Designing a nanobody against a Bradyrhizobium DUF1963 protein

How does one binder hold both oil and charge? This site, on a DUF1963 domain-containing protein from Bradyrhizobium, put greasy side chains, which prefer burial, right beside an acidic loop, which needs water or polar partners. Every structure and outcome here was computed, and no binding was measured.

The target: MTPLMERLLERLQTGWRPKADEIDMRFPQRAMARWEFWPSRHASRPHMLIAGWPVDDDGAWPQFTEQVLWIDEDLEWALCEDGFWWL

The starting nanobody: QVQLVESGGGLVQAGGSLRLSCAASGITFRASVMAWYRQDPGKQRALVARITVRGRTKYDDSVKGRFTISRDNAKNTVHLQMNSLKPEDTAVYYCNAIGLPGAPFYWGQGTQVTVSS

The two are predicted to dock like this:
């Protein structure tokens, strides 16, 4: 987990909830389209992934995030172990 | 010990209405995203409706205008008002909760909805 991600999680744990324009622009500008929640079926520990298509990806198969660490209360973004995703 | 308990399912004629309810316990309900999914035999569960912590809703296209999801944070309940029911709405309906943070995913035991012609 990067220092940028750690700072975001630390602030969220205080009860702070960012507006979209308060998300640090140094996060990679990645977005996931046609996404759904995907509970892990093969992990030794149950956790949540997000399955979908990165924006401008028209491949036949969805891509998967790593474990979800935090989800925005309006589902506009998620922080996963592989980084930040706009949803 | 999270529990989600669905009720309100049953048999109804096409064109009729049902109201599904889901009572949640063991979770911080006001901080959970709540949803209804349906399951057809041999298929994965599919989203019907979802309501976020702040009350934003999303519906499957096949139910828009007929179904309404709502939540009552004082009673820790989520509801699905199902109007203008059609035979293709026949399925087992599951209450779903996503607890924040960390997104643990919880399911109820399901309630059968059967719509006859």
């Amino acid at each position: 987990m990067t220092p940028l991600m750690e700072r975001l999680l630390e602030r969220l744990q205080t009860g702070w909830r960012p507006k979209a324009d308060e998300i640090d622009m140094r996060f990679p500008q990645r977005a996931m389209a046609r996404w759904e929640f995907w509970p892990s079926r093969h992990a030794s520990r149950p956790h949540m992934l997000i399955a979908g298509w990165p924006v401008d990806d028209d491949g036949a198969w969805p891509q998967f995030t790593e474990q979800v660490l935090w989800i925005d209360e309006d589902l506009e973004w998620a922080l996963c172990e592989d980084g930040f995703w706009w949803l | 010990q999270v529990q989600l308990v669905e009720s309100g399912g049953g048999l109804v004629q096409a064109g009729g209405s049902l109201r599904l309810s889901c009572a949640a316990s063991g979770i911080t309900f006001r901080a959970s995203v709540m949803a209804w999914y349906r399951q057809d035999p041999g298929k994965q569960r599919a989203l019907v409706a979802r309501i976020t912590v702040r009350g934003r809703t999303k519906y499957d296209d096949s139910v828009k205008g007929r179904f309404t999801i709502s939540r009552d944070n004082a009673k820790n309940t989520v509801h699905l008002q199902m109007n203008s029911l059609k035979p293709e709405d026949t399925a087992v309906y599951y209450c779903n909760a996503i607890g924040l943070p960390g997104a643990p995913f919880y399911w109820g035991q399901g309630t059968q909805v059967t719509v006859s012609s």

Numbering runs sequentially along each chain, not by an antibody scheme. At the start, the binder's CDR2 loop faced the target's E73, D74, L75 and E76, while CDR3 lay across F37, P39, M48 and the stretch from V68 to I71.

1. Swapping in G102F+F105W, both in CDR3, was predicted to strengthen binding. The binder's G102 had made a backbone hydrogen bond to the target's L69, whereas F102 only grazed that area. W105 covered the target's F37, P39 and M48, as phenylalanine had. The broader ring may have suited that greasy patch, but neither edit was tested alone. Both were carried forward.

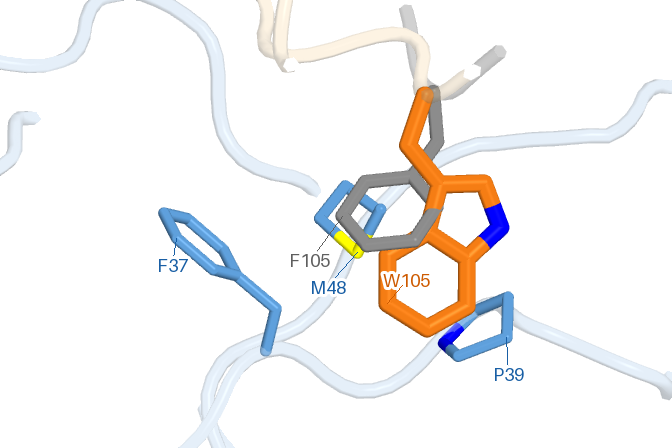
F105W beside the target's F37, P39 and M48, with the old side chain gray, the new one orange and target residues blue. In every panel, a dashed line is a polar contact in that particular model; the text counts only contacts that most of the models share.

2. Predicted binding by the W105R variant fell far below that of the best design so far. The CDR3 tryptophan had rested on the target's F37, P39 and M48; with arginine, the complex could not be modelled reliably. A charge was probably costly on so nonpolar a surface.

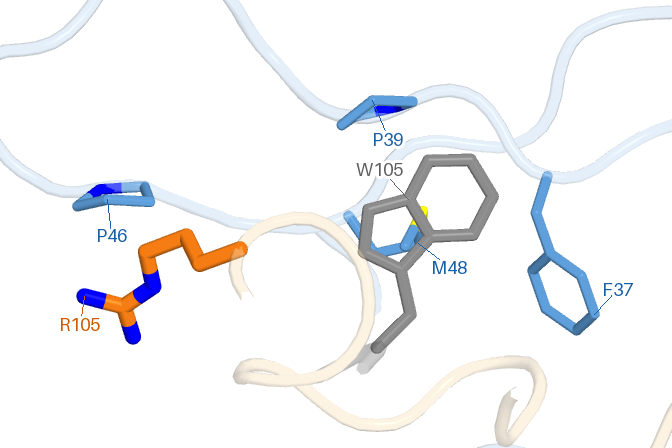
W105R overlaid on the earlier pose, near the target's F37, P39, P46 and M48.

3. Taken together, T52P+I98L appeared to disfavor binding strongly in the prediction, and no dependable binding geometry emerged. In CDR2, T52 had hydrogen-bonded to the target's D74 and touched L75; in CDR3, I98 had leaned on F37. Proline removed a hydroxyl and leucine moved a branch, and either could have mattered.

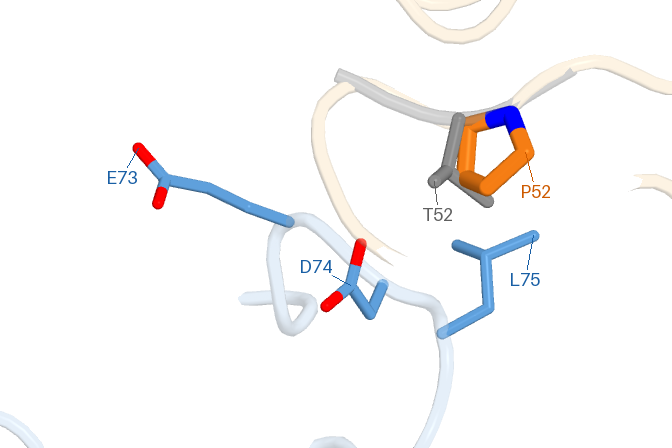
T52P overlaid on the earlier pose, near the target's E73, D74 and L75.

4. Carrying P101Y, the binder was predicted to bind better than the best design so far. This CDR3 proline had touched the target's W70 and made a backbone hydrogen bond with I71. Tyrosine kept W70 and reached L9 and Q13 on a target helix, while the binder's L100 also settled against W70. The longer side chain likely helped by covering new surface, and the edit was kept.

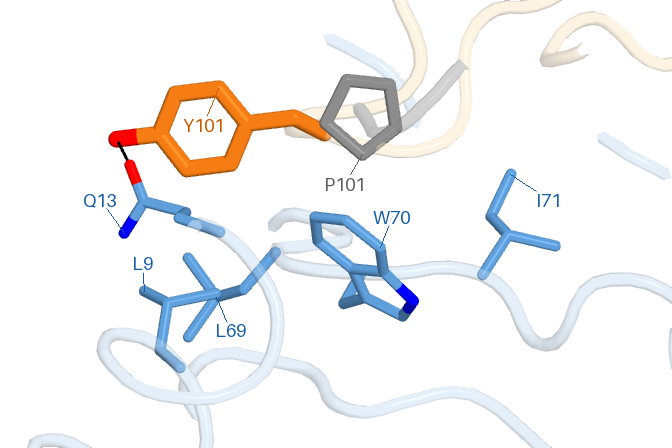
P101Y with the target's L9, Q13, L69, W70 and I71.

5. With T52P+Y101M, predicted binding stayed put. Methionine reached the same target residues as tyrosine, L9, Q13 and W70, suggesting that reach mattered more than a ring. P52 still touched the target's D74 and L75 but lost threonine's hydrogen bonds. Its tolerance here cast some suspicion on I98L in variant 3, although the backgrounds differed. Neither edit was kept.

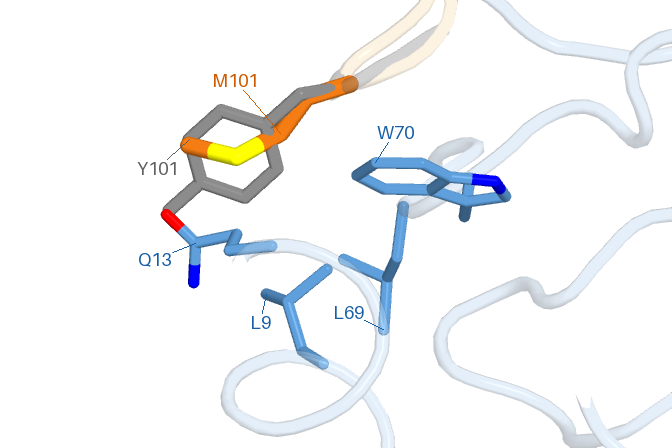
Y101M with the target's L9, Q13, L69 and W70.

6. Swapping in V33Y, in CDR1, left a weaker predicted binder. Valine had touched only the target's L75. Tyrosine added I71, E73 and a hydrogen bond to the backbone of D72, but the binder's L100 lost its side-chain contact with I71. Perhaps the ring crowded CDR3; more contacts did not mean a better design.

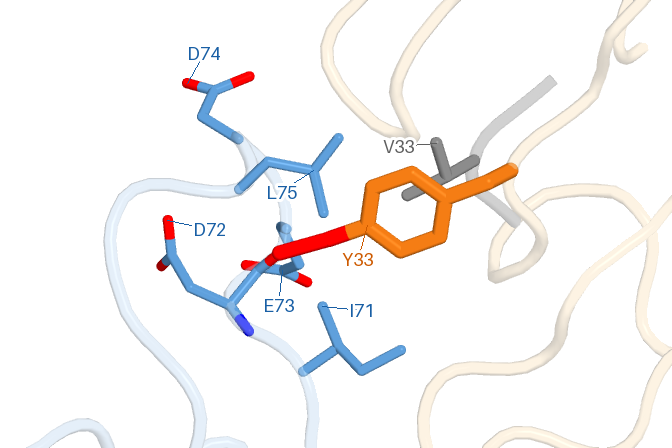
V33Y beside the target's I71 through L75.

7. Predicted binding by the T52L+W105I variant trailed that of the best design so far. L52 remained against the target's D74 and L75 without threonine's hydrogen bonds, and I105 kept M48 but lost P39. The binder's V33 and R50 also let go of L75, and V53 lost its backbone bond to E73. Both CDR2 and CDR3 seemed loosened, so the blame could not be assigned.

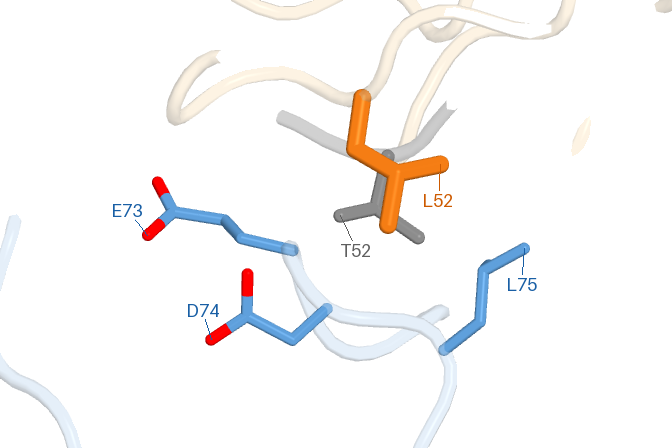
T52L with the target's E73, D74 and L75.

8. As a pair, V53H+G55I appeared highly unfavorable for predicted binding, and the binder's placement became uncertain. In CDR2, V53 had lain against the target's E73, their backbones hydrogen-bonded, while G55 only skimmed D74. Glycine allows turns that isoleucine resists, so the loop may have been distorted, though histidine could also have been responsible.

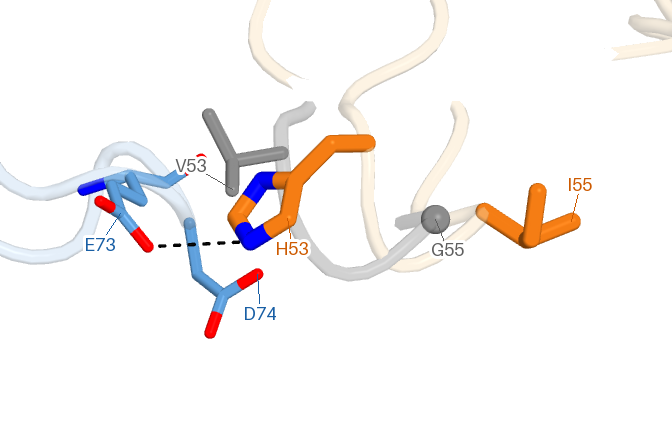
V53H+G55I near the target's E73 and D74.

9. Carrying Y101V+F102L, the binder was expected to bind worse than the best design so far. V101 kept the target's W70 but fell short of L9 and Q13. L102 preserved the backbone bond to L69 that F102 was making by then, but lost Q67. Either shortening could have explained the drop.

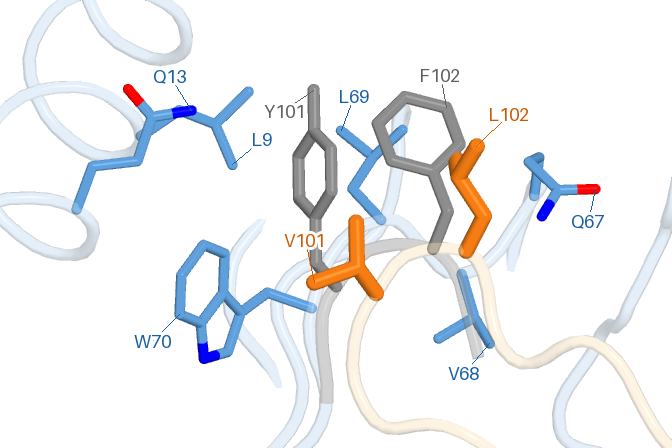
Y101V+F102L with the target's L9, Q13 and Q67 through W70.

10. With A103W, predicted binding went down sharply, and no trustworthy complex was found. This CDR3 alanine had nestled among the target's M48, V68 and I71. Tryptophan was hydrophobic enough for those neighbors, but presumably far too large for the space between them.

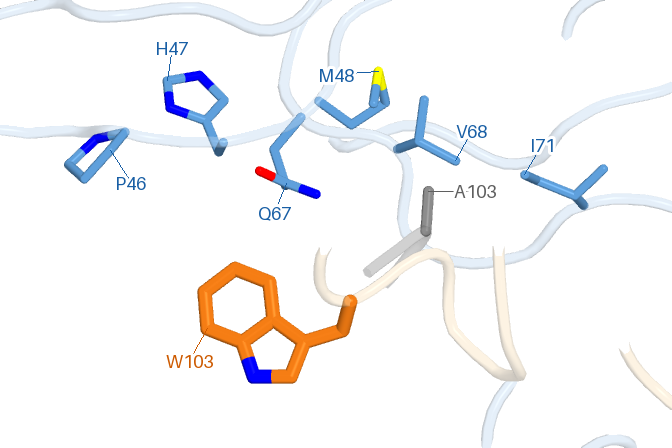
A103W overlaid on the earlier pose, near the target's M48, V68 and I71.

11. Swapping in F102L alone left an equally good binder in the prediction. Leucine lost the ring's contact with the target's Q67 but kept the backbone bonds to Q67 and L69. The ring therefore seemed dispensable, which pointed to Y101V as the likelier cause in variant 9. The edit was not kept.

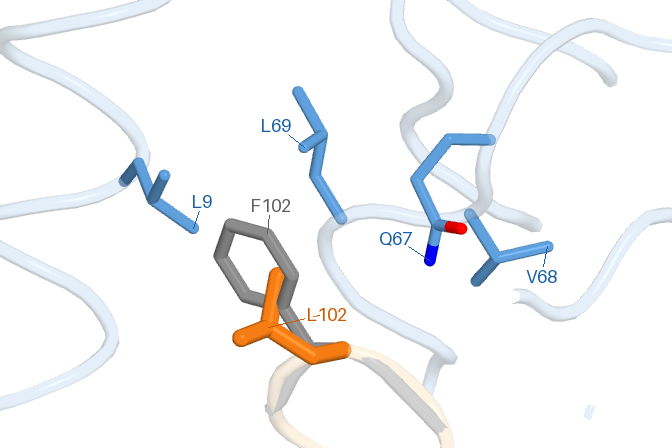
F102L with the target's L9, Q67, V68 and L69.

12. Predicted binding by the R50N variant resembled that of the best design so far. At the start of CDR2, arginine had rested against the target's L75 without forming a salt bridge, and asparagine hardly reached it. The charge seemed unnecessary here, but R50 stayed.

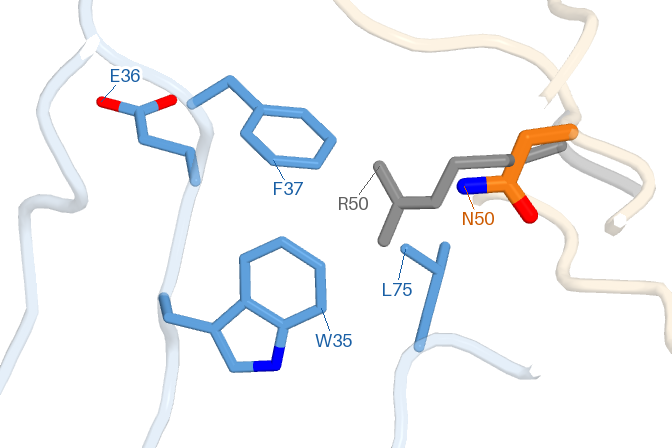
R50N near the target's W35, E36, F37 and L75.

13. Taken on its own, K58T appeared neutral for predicted binding. Neither lysine nor threonine made a lasting contact with the target from this CDR2 position, so there was probably little to win or lose. K58 remained.

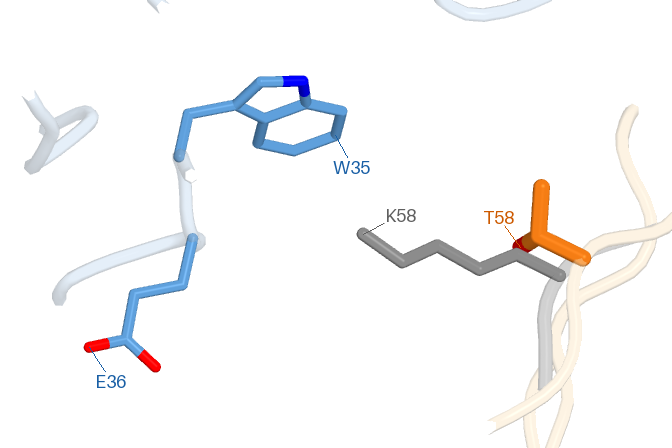
K58T near the target's W35 and E36.

14. Carrying R50Y+L100I, the binder was predicted to bind like the best design so far. Y50 took over arginine's contact with the target's L75. In CDR3, I100 lost E73 but retained W70, I71 and the backbone bond to I71. Preserving the hydrophobic contacts may have been enough. Neither edit was adopted.

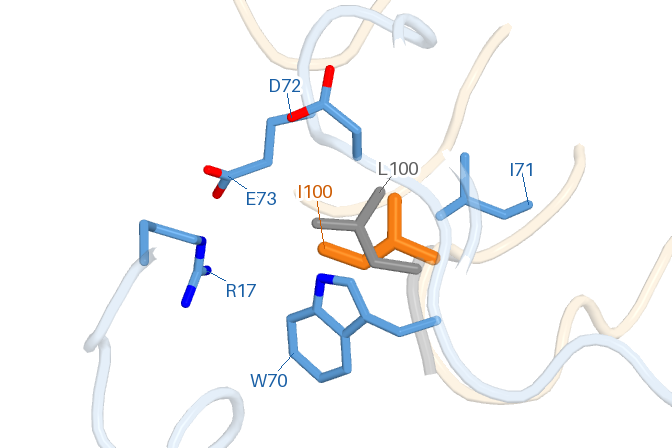
L100I with the target's R17 and W70 through E73.

15. With A31I+F102G, predicted binding went up. Position 31, in CDR1, had no persistent target contact before or after. Restoring G102 gave up the target's Q67 but kept the backbone bond to L69, and the binder's W105 gained H47. Glycine may have let CDR3 settle, but the contacts did not show which edit helped. Both were carried forward.

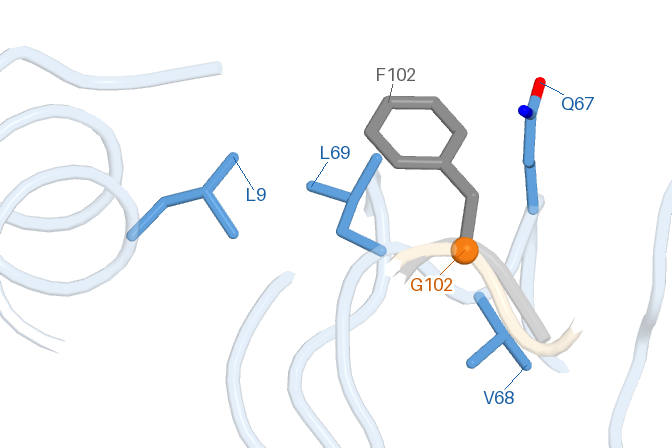
F102G with the target's L9, Q67, V68 and L69.

16. Swapping in R50F left a much weaker predicted binder, with no reliable placement on the target. In this background, R50 had touched the target's F37 as well as L75. Asparagine and tyrosine had been tolerated earlier, so neither lost charge nor a ring was a sufficient explanation. A polar group may have been needed, or the background mattered.

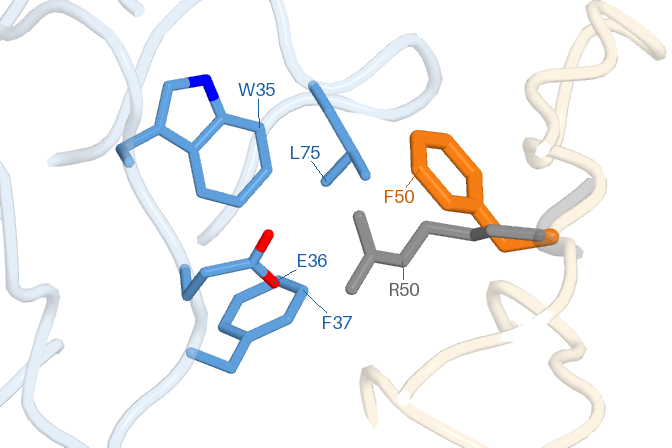
R50F overlaid on the earlier pose, near the target's W35, E36, F37 and L75.

17. Predicted binding by the T52L+R54H variant lagged far behind that of the best design so far, and the model settled on no convincing complex. In CDR2, T52 had hydrogen-bonded to the target's D74, and R54 had formed a salt bridge with it. Leucine and a shorter, mostly uncharged histidine probably served that carboxylate poorly, although their effects were not separated.

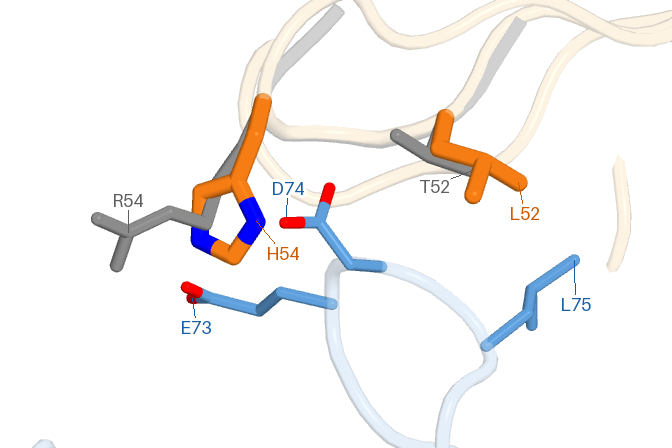
T52L+R54H overlaid on the earlier pose, near the target's E73, D74 and L75.

18. Together, I31N+V53N appeared to disfavor binding in the prediction. N31 just brushed the target's R17, where isoleucine had made no steady contact. N53 lost valine's close fit and backbone bond with the target's E73, even as the binder's R54 gained a salt bridge there. The change at 53 was the more visible loss, but it was not isolated.

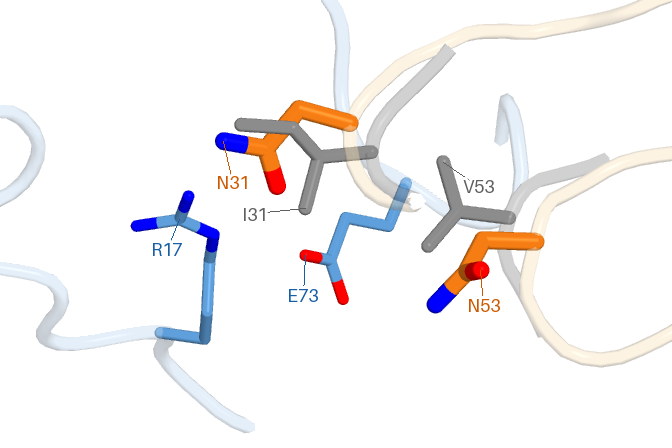
I31N+V53N near the target's R17 and E73.

19. Carrying Y101L, the binder was predicted to bind far worse than the best design so far. Like valine, leucine kept the target's W70 but missed L9 and Q13. Along CDR3, G102 lost its backbone bond to the target's L69, L100 slipped from I71, and A103 left M48. Reaching the helix apparently helped seat the whole loop.

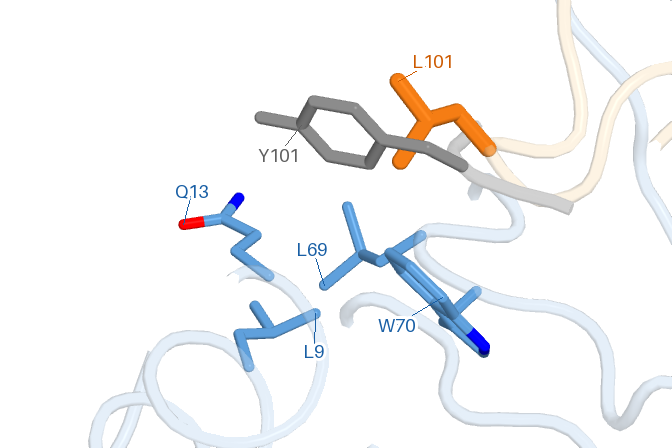
Y101L with the target's L9, Q13, L69 and W70.

The best design overall was variant 15, which differed from the start by A31I+P101Y+F105W. It had a confidently modelled interface and far better predicted binding.

Its sequence: QVQLVESGGGLVQAGGSLRLSCAASGITFRISVMAWYRQDPGKQRALVARITVRGRTKYDDSVKGRFTISRDNAKNTVHLQMNSLKPEDTAVYYCNAIGLYGAPWYWGQGTQVTVSS

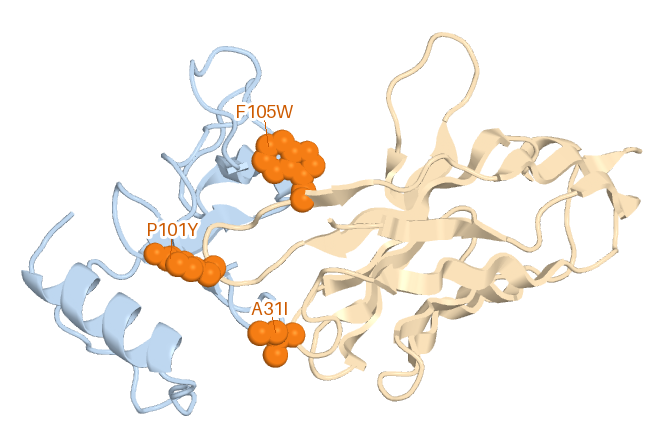
The final complex, with the target pale blue, the binder pale orange and side chains that differ from the start as orange spheres.

So what did this target want? On its hydrophobic side, the predictions favored a long side chain at binder position 101, tyrosine or perhaps methionine, spanning the target's W70, L9 and Q13. They favored an aromatic at 105 over P39 and M48, a small residue at 103, and aliphatic side chains at 98 and 100 against F37 and W70. Position 102 hydrogen-bonded through its backbone and needed no side chain.

On the acidic side, the favored designs kept T52, R54 and R56 as polar partners for the target's D74 and E76, with V53 against E73 and a compact V33 against L75. Most of the evidence at CDR2 came from paired edits, and R56 was never varied.

The predictions argued against charge at 105, bulk at 33 or 103, valine or leucine at 101, and phenylalanine at 50. Overall, they favored extending CDR3 toward the target's helix while leaving the tight spaces and the acidic loop's partners undisturbed.